# Designing a minibinder against amicyanin

The surface this binder covers is a patch of loops on amicyanin, a small copper protein, here from Roseovarius. The patch is largely hydrophobic, with a glutamate and a histidine among its greasy side chains. The 92-residue helical binder meets it with its first two helices.

Target sequence: MILKRRQFLACSGAALAVPARAHDKSFTVVIRSFSFEVPESELHPTDKVTFVNHDIAAHTASAIDGSWDTGILEKGESITLTIAQGWIGDFYCVFHPNMTGTLLIGSL

Starting binder: NMLINMVKKMIRDMFAQVRELKKKGKSDKEIEDFIMEEGNDIMQVIKRQMKSEREKREAKREAIKLIREEAKQEDPEVRKMVKQMIKEMEAQ

Backbone model:
Amino acid sequence: MILKRRQFLACSGAALAVPARAHDKSFTVVIRSFSFEVPESELHPTDKVTFVNHDIAAHTASAIDGSWDTGILEKGESITLTIAQGWIGDFYCVFHPNMTGTLLIGSL
Amino acid sequence: NMLINMVKKMIRDMFAQVRELKKKGKSDKEIEDFIMEEGNDIMQVIKRQMKSEREKREAKREAIKLIREEAKQEDPEVRKMVKQMIKEMEAQ
């Protein structure tokens, strides 16, 4: 009686016993109609956030404490920032002070 | 001066947006409301960026001068709306 060799499926995607990682994700803030369309998800240090301006008017997204700033985004321009420790979530457009948004920034 | 460059950009972007609103068929009221809000935003930027009342008055005067110059390129109807915006800015 000849036994066939057993084949193993290569499972390279198994989650090891290492805790789930909550970083290196990517998010988008759309700037449109003089408003920030901000993700509802929690963001963490090392995550990326892309600000994209769909308005004709130039905008910024500037943290109220100065910890981060996109600089000026002209029509159709975008910038990707990497969330760092010490960032606050509250920001505004320097050209339109009542144009505000909040990133939900968590800990590592 | 960084403030003057910011205000120049706001003024040019305001007129570009007005042209877009007209192209989309927005009403005169909607366009006038937009122009008035931009005038208020310019004044808020000046008040935030300037430390002294003298500097605020000088920046307001310069902003109004730039608005008048840029408005020369606009339709008579838009120029009328801009005159009203300037009047409200002068009252602040």
């Amino acid at each position: 009686m000849i036994l066939k060799r057993r084949q193993f499926l290569a499972c390279s995607g198994a989650a090891l016993a290492v805790p789930a990682r909550a970083h290196d994700k990517s998010f988008t803030v759309v700037i449109r109609s003089f408003s920030f369309e901000v993700p509802e998800s929690e963001l963490h240090p090392t995550d990326k956030v892309t600000f994209v301006n769909h308005d004709i008017a130039a905008h910024t997204a500037s943290a109220i404490d100065g910890s981060w700033d996109t600089g000026i985004l002209e029509k159709g321009e975008s910038i990707t920032l990497t969330i760092a420790q010490g960032w606050i979530g509250d920001f505004y457009c320097v050209f339109h002070p009542n144009m505000t948004g909040t990133l939900l920034i968590g800990s590592l | 001066n960084m403030l003057i460059n910011m205000v120049k950009k706001m003024i040019r972007d305001m007129f570009a947006q007005v042209r877009e609103l007209k192209k989309k068929g927005k009403s005169d009221k909607e366009i006038e409301d937009f122009i008035m809000e931009e005038g208020n935003d310019i004044m808020q930027v000046i008040k935030r960026q300037m430390k002294s009342e003298r500097e605020k008055r000088e920046a307001k005067r310069e902003a109004i001068k730039l608005i008048r110059e840029e408005a020369k390129q606009e339709d008579p109807e838009v120029r009328k709306m801009v005159k009203q915006m300037i009047k409200e800015m002068e009252a602040q």

All structures and binding effects here are computed, and only experiments could confirm them. Each mutant is compared with the parent, the best design up to that point. Substitutions are always in the binder.

## K9N/E37L

What does K9N/E37L do? The binder's Lys9 lies against the target's Ala58 and Phe95 and forms a salt bridge with its Glu74, while Glu37 has no lasting contact. By the model, the mutant is much less likely to bind. It has no reliable placement, perhaps because asparagine lacks lysine's reach and charge.

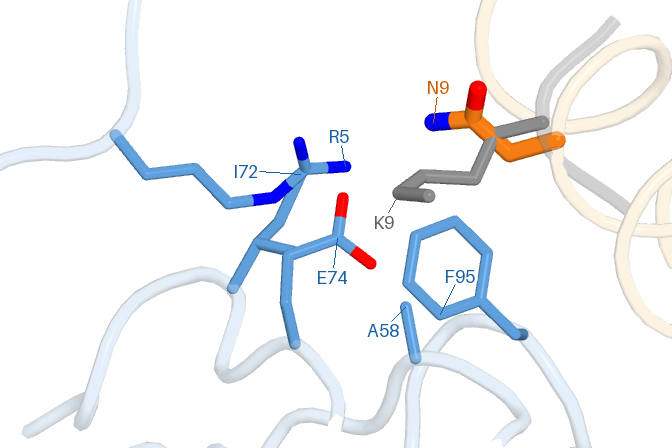
K9N beside the target's Ala58, Ile72, Glu74 and Phe95, with the old side chain gray, the new one orange and target residues blue. Each close-up shows one of several predicted models, with close polar atoms joined by dashes; the text counts only contacts that most of the models share.

## M6R/D13G

How does M6R/D13G fare? The binder's Met6 rests on the target's Val94 and Phe95, and Asp13 touches the target's Ala57 and hydrogen-bonds to its Ala58 backbone. Predicted binding becomes far less likely. No dependable pose emerges. Arginine brings charge to a greasy spot and glycine cannot make the side-chain hydrogen bond, so either could be responsible.

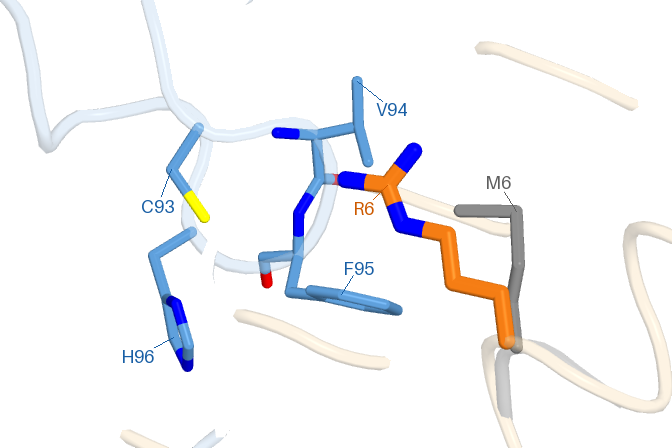
M6R, laid onto the parent's pose, near the target's Val94 and Phe95.

## Q44M/K65R

What comes of Q44M/K65R? The binder's Gln44 grazes the target's Pro97 and Asn98, and Lys65, on helix 3, has no regular target contact. The model rates this mutant more likely to bind, and it becomes the parent. Met44 settles against Pro97, while Arg65 remains uninvolved. A nonpolar chain on the proline ring is the likelier explanation, though neither substitution is tried alone.

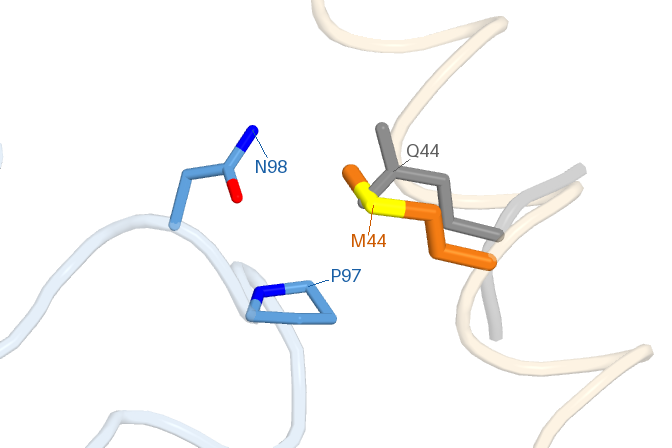
Q44M with the target's Pro97 and Asn98.

## K9E/A16I

What happens with K9E/A16I? The binder's Lys9 pairs with Glu74 and now touches the target's Ile72 as well as Ala58 and Phe95. Ala16 just brushes the target's Ile56. Binding is much less likely in the model, which cannot place the mutant with confidence. Glu9 would face a like charge at Glu74, and Ile16 may crowd the interface.

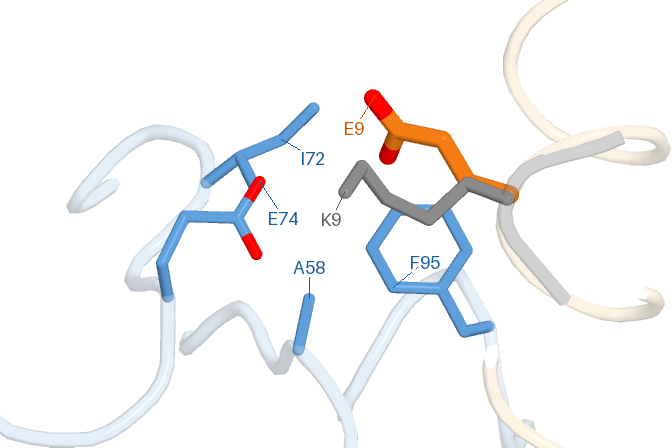
K9E, laid onto the parent's pose, near the target's Glu74 and Phe95.

## M44L/R48N

Where does M44L/R48N lead? The binder's Met44 sits on Pro97, and Arg48 lies against the target's Tyr92 and Pro97. The mutant is predicted to be more likely to bind and takes over as the parent. Leu44 keeps the proline contact, whereas Asn48 only skims that ring and leaves Tyr92. Leucine's lower flexibility might help, but the contacts do not explain the gain.

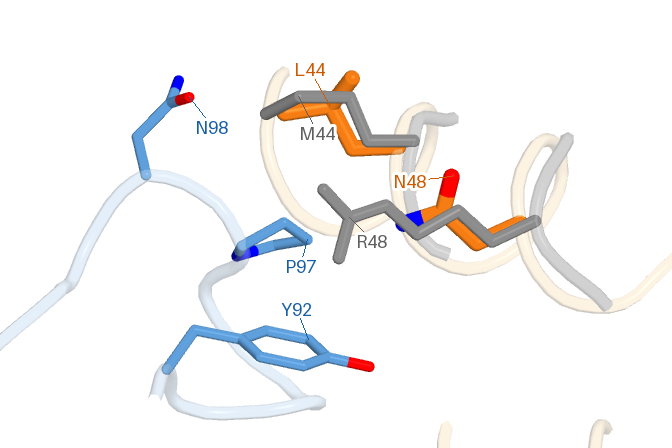
M44L/R48N with the target's Tyr92, Pro97 and Asn98.

## E38A/L44I

What is the effect of E38A/L44I? The binder's Glu38 lightly touches the target's Phe34 and His96, and Leu44 covers Pro97. The modelled likelihood of binding falls sharply. Ala38 loses touch with the target, yet Ile44 still meets Pro97, the binder's Gln17 gains contact with the target's Phe34, and Asp13 no longer sits near the like-charged Glu74. These contacts hardly explain so large a fall.

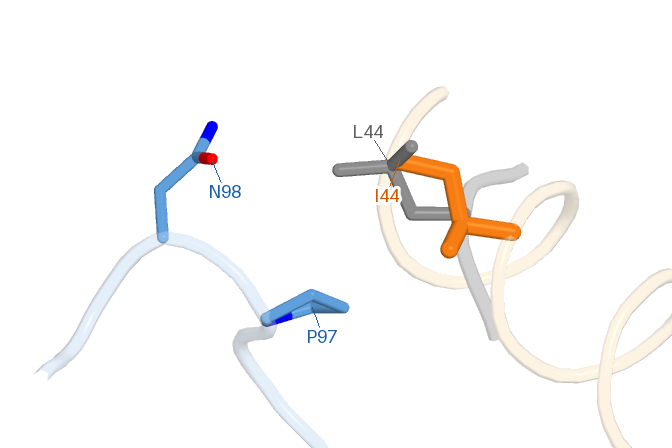
L44I with the target's Pro97 and Asn98.

## A16S/E38A

How does A16S/E38A compare? The binder's Ala16 is at the edge of Ile56, and Glu38 at the edge of the target's Phe34 and His96. The computed result is a mutant far less likely to bind. Ser16 still brushes Ile56, but Ala38 makes no contact, the pose shifts and Lys9 leaves Ile72. Two poor mutants share E38A, suggesting that Glu38 matters more than its light contacts imply.

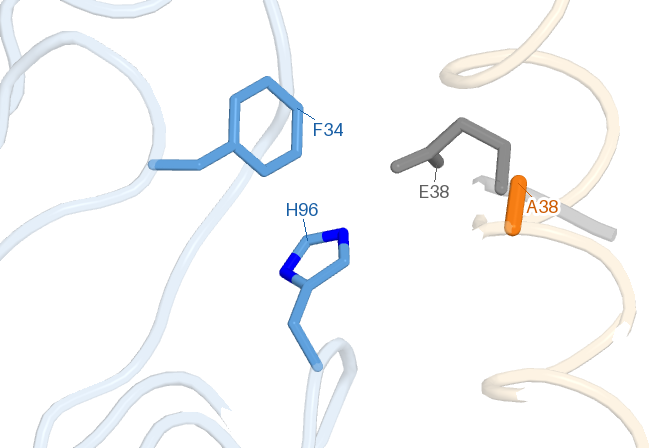
E38A with the target's Phe34 and His96.

## K9V/L44G

What follows from K9V/L44G? The binder's Lys9 spans Ala58, Ile72 and Phe95 and pairs with Glu74, while Leu44 rests on Pro97. The model makes binding much less likely. Val9 only grazes Ala58 and Phe95, with no salt bridge, and Gly44 loses the proline. Both helices probably give up part of their grip.

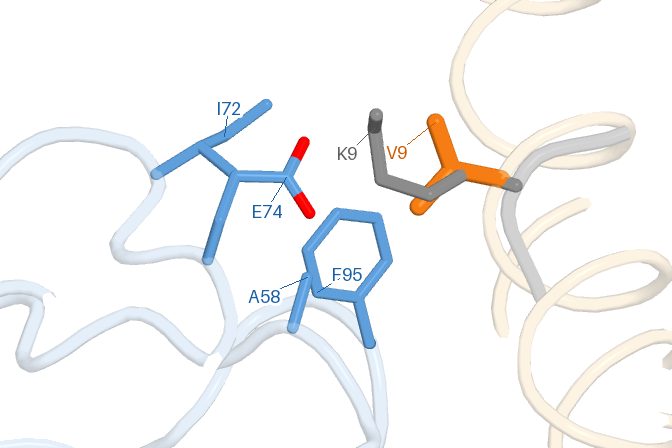
K9V with the target's Ala58, Ile72, Glu74 and Phe95.

## E20M/F34P

What does E20M/F34P change? The binder's Glu20 lies on Ile56, and its Phe34 meets the target's own Phe34. This mutant is far less likely to bind, by the model. Met20 keeps the Ile56 contact and Glu38 gains a hydrogen bond to His96, but Pro34 does not engage the target and Lys9 slips off Ile72. Proline removes the aromatic contact and may also distort helix 2.

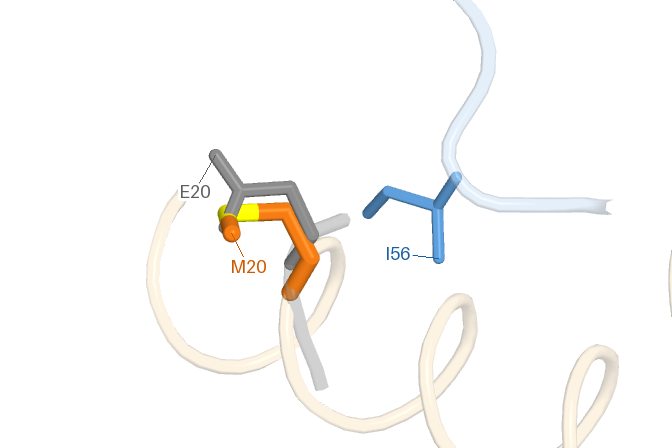
E20M with the target's Ile56.

## D13N/D41Q

How does D13N/D41Q turn out? The binder's Asp13 touches Ala57 and bonds to the Ala58 backbone, close to the negative Glu74. Asp41 lies against His96. The predicted chance of binding drops steeply. The binder adopts a different pose, with Asn13 on Phe95 and Gln41 on the target's Phe34 and His96. One or both aspartates may help fix the original orientation.

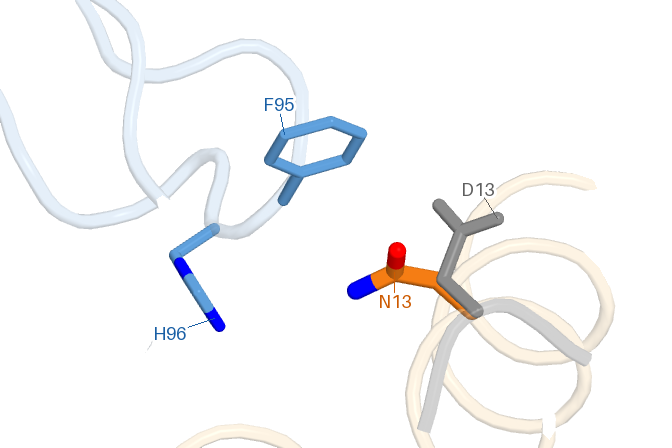
D13N near the target's Phe95 and His96, with the parent laid onto the mutant's pose.

## K9F/E38S

What about K9F/E38S? The binder's Lys9 supplies the Glu74 salt bridge and nearby nonpolar contacts, and Glu38 skims the target's Phe34 and His96. Modelled binding is much less likely, with no trustworthy pose. Phenylalanine offers greasy surface but no charge, which fits a need for lysine at 9, though losing Glu38 could also account for the result.

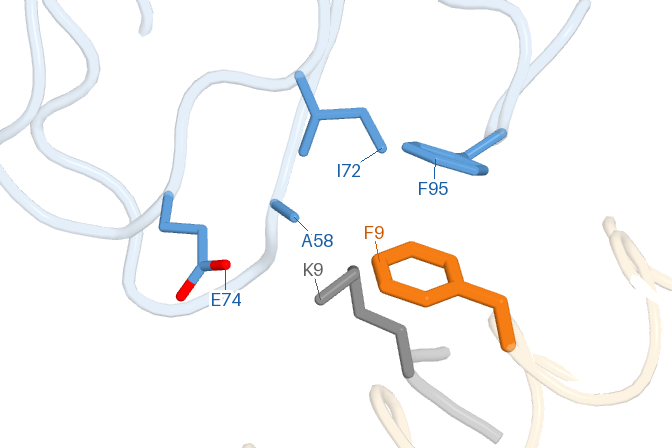
K9F with the target's Ala58, Ile72, Glu74 and Phe95.

## D13L/D41Y

What results from D13L/D41Y? The binder's Asp13 holds the Ala58 backbone, and Asp41 adjoins His96. The model finds the mutant far less likely to bind and settles on no clear arrangement. Leucine cannot supply the hydrogen bond, and tyrosine may be too large beside the histidine.

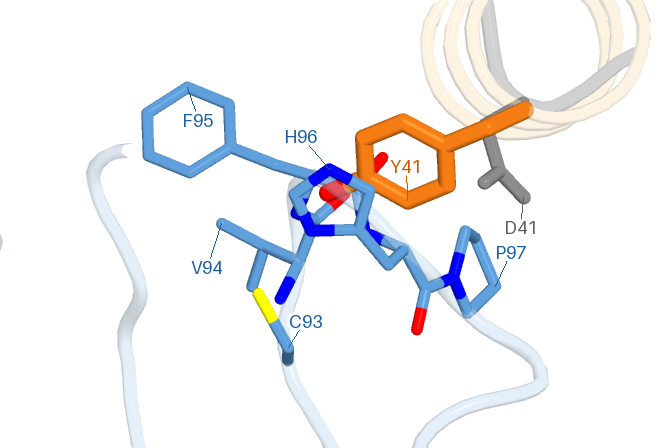
D41Y, laid onto the parent's pose, near the target's Phe95, His96 and Pro97.

## M6F/M10V

How does the binder respond to M6F/M10V? Its Met6 and Met10 both lean on the target's Phe95. Binding is predicted to be much less likely. Phe6 touches Val94 and Phe95, and Val10 keeps Phe95, but Lys9 loses Ile72 and the binder's Val45 trades Phe95 for Pro97. Flexible methionines may fit around Phe95 better than these stiffer shapes do.

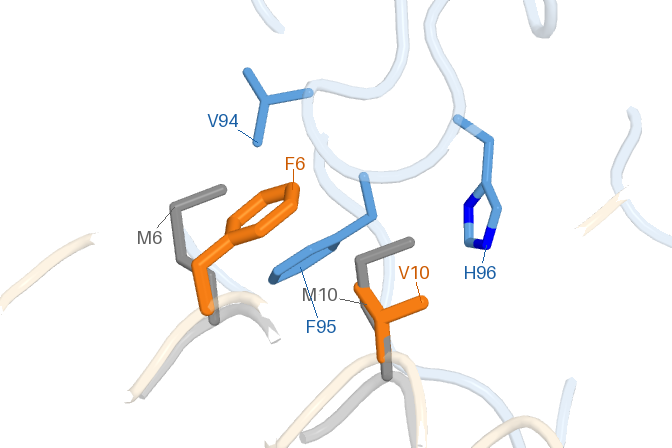
M6F/M10V with the target's Val94, Phe95 and His96.

## Q17V/E70S

What does Q17V/E70S bring? The binder's Gln17 makes only glancing contact with Ile56, and Glu70, on helix 3, has no persistent contact. By the model, the mutant is more likely to bind, so it is carried forward as the parent. Val17 nestles against the target's Phe34 and Ile56, while Ser70 stays uninvolved. The added hydrophobic contact is the probable reason, although E70S could contribute.

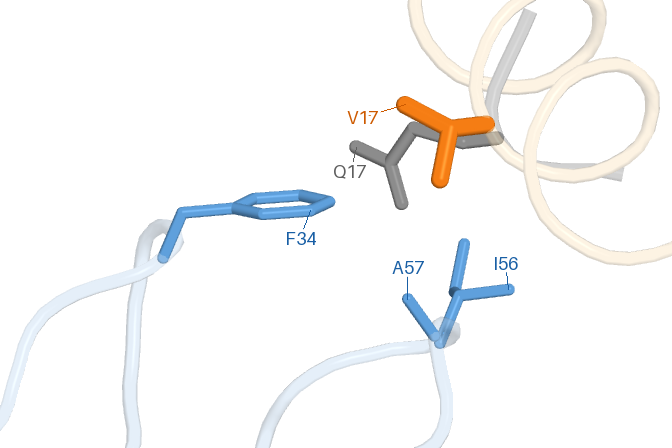
Q17V with the target's Phe34, Ile56 and Ala57.

## F34H/N48L

Where does F34H/N48L stand? The binder's Phe34 touches the target's Phe34, and Asn48 grazes Pro97. The mutant is about as likely to bind in the model, and the parent is kept. His34 preserves the ring contact, while Leu48 and Val45 both rest on Pro97. Histidine seems an adequate ring and extra cover on the proline seems to add little, unless opposing effects cancel.

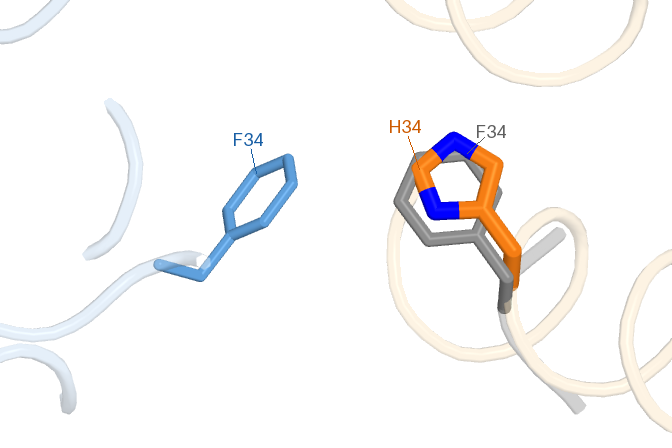
F34H with the target's Phe34.

## E20Y/L44S

What is the outcome of E20Y/L44S? The binder's Glu20 lies along Ile56, and Leu44 along Pro97. The computed likelihood of binding is far lower, and the mutant's position on the target is uncertain. Serine is probably too small and polar to cover the proline, and tyrosine may fit poorly at 20.

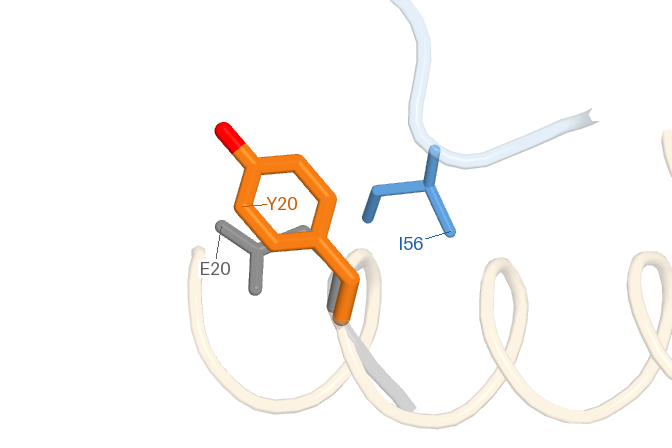
E20Y, laid onto the parent's pose, near the target's Ile56.

## What this target wants from a binder

The best design carries Q17V/Q44L/R48N/K65R/E70S. It is predicted to be far more likely to bind than the starting binder, and its interface is modelled with confidence.

Final binder: NMLINMVKKMIRDMFAVVRELKKKGKSDKEIEDFIMEEGNDIMLVIKNQMKSEREKREAKREAIRLIRESAKQEDPEVRKMVKQMIKEMEAQ

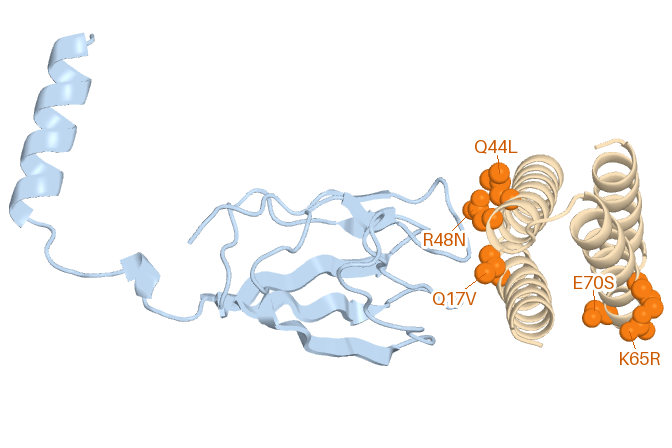
The final complex, with the target pale blue, the binder pale orange and side chains that differ from the start as orange spheres.

Because substitutions come in pairs, preferences at single positions are inferences. On the binder's helix 1, the predictions favor Met6 and Met10 around the target's Phe95, and a small hydrophobic Val17 against its Phe34 and Ile56. They favor a long, positive Lys9 for the target's Glu74, which also pairs with the binder's Arg12 in the final design. Asp13 appears worth keeping for its backbone hydrogen bond despite the nearby like charge, as does Glu20 alongside Ile56.

On helix 2, the predictions favor a ring at 34 facing the target's Phe34, Glu38 and Asp41 near His96, and Val45 on Phe95. Position 44 does well with leucine or methionine over Pro97, while 48 seems tolerant.

They disfavor replacing Lys9, Asp13 or Asp41, shortening Glu38, putting proline at 34, or leaving Pro97 with only glycine or serine at 44. Added hydrophobicity appears most useful where it replaces a glutamine that only grazes the target, and is a poor substitute for a salt bridge or hydrogen bond.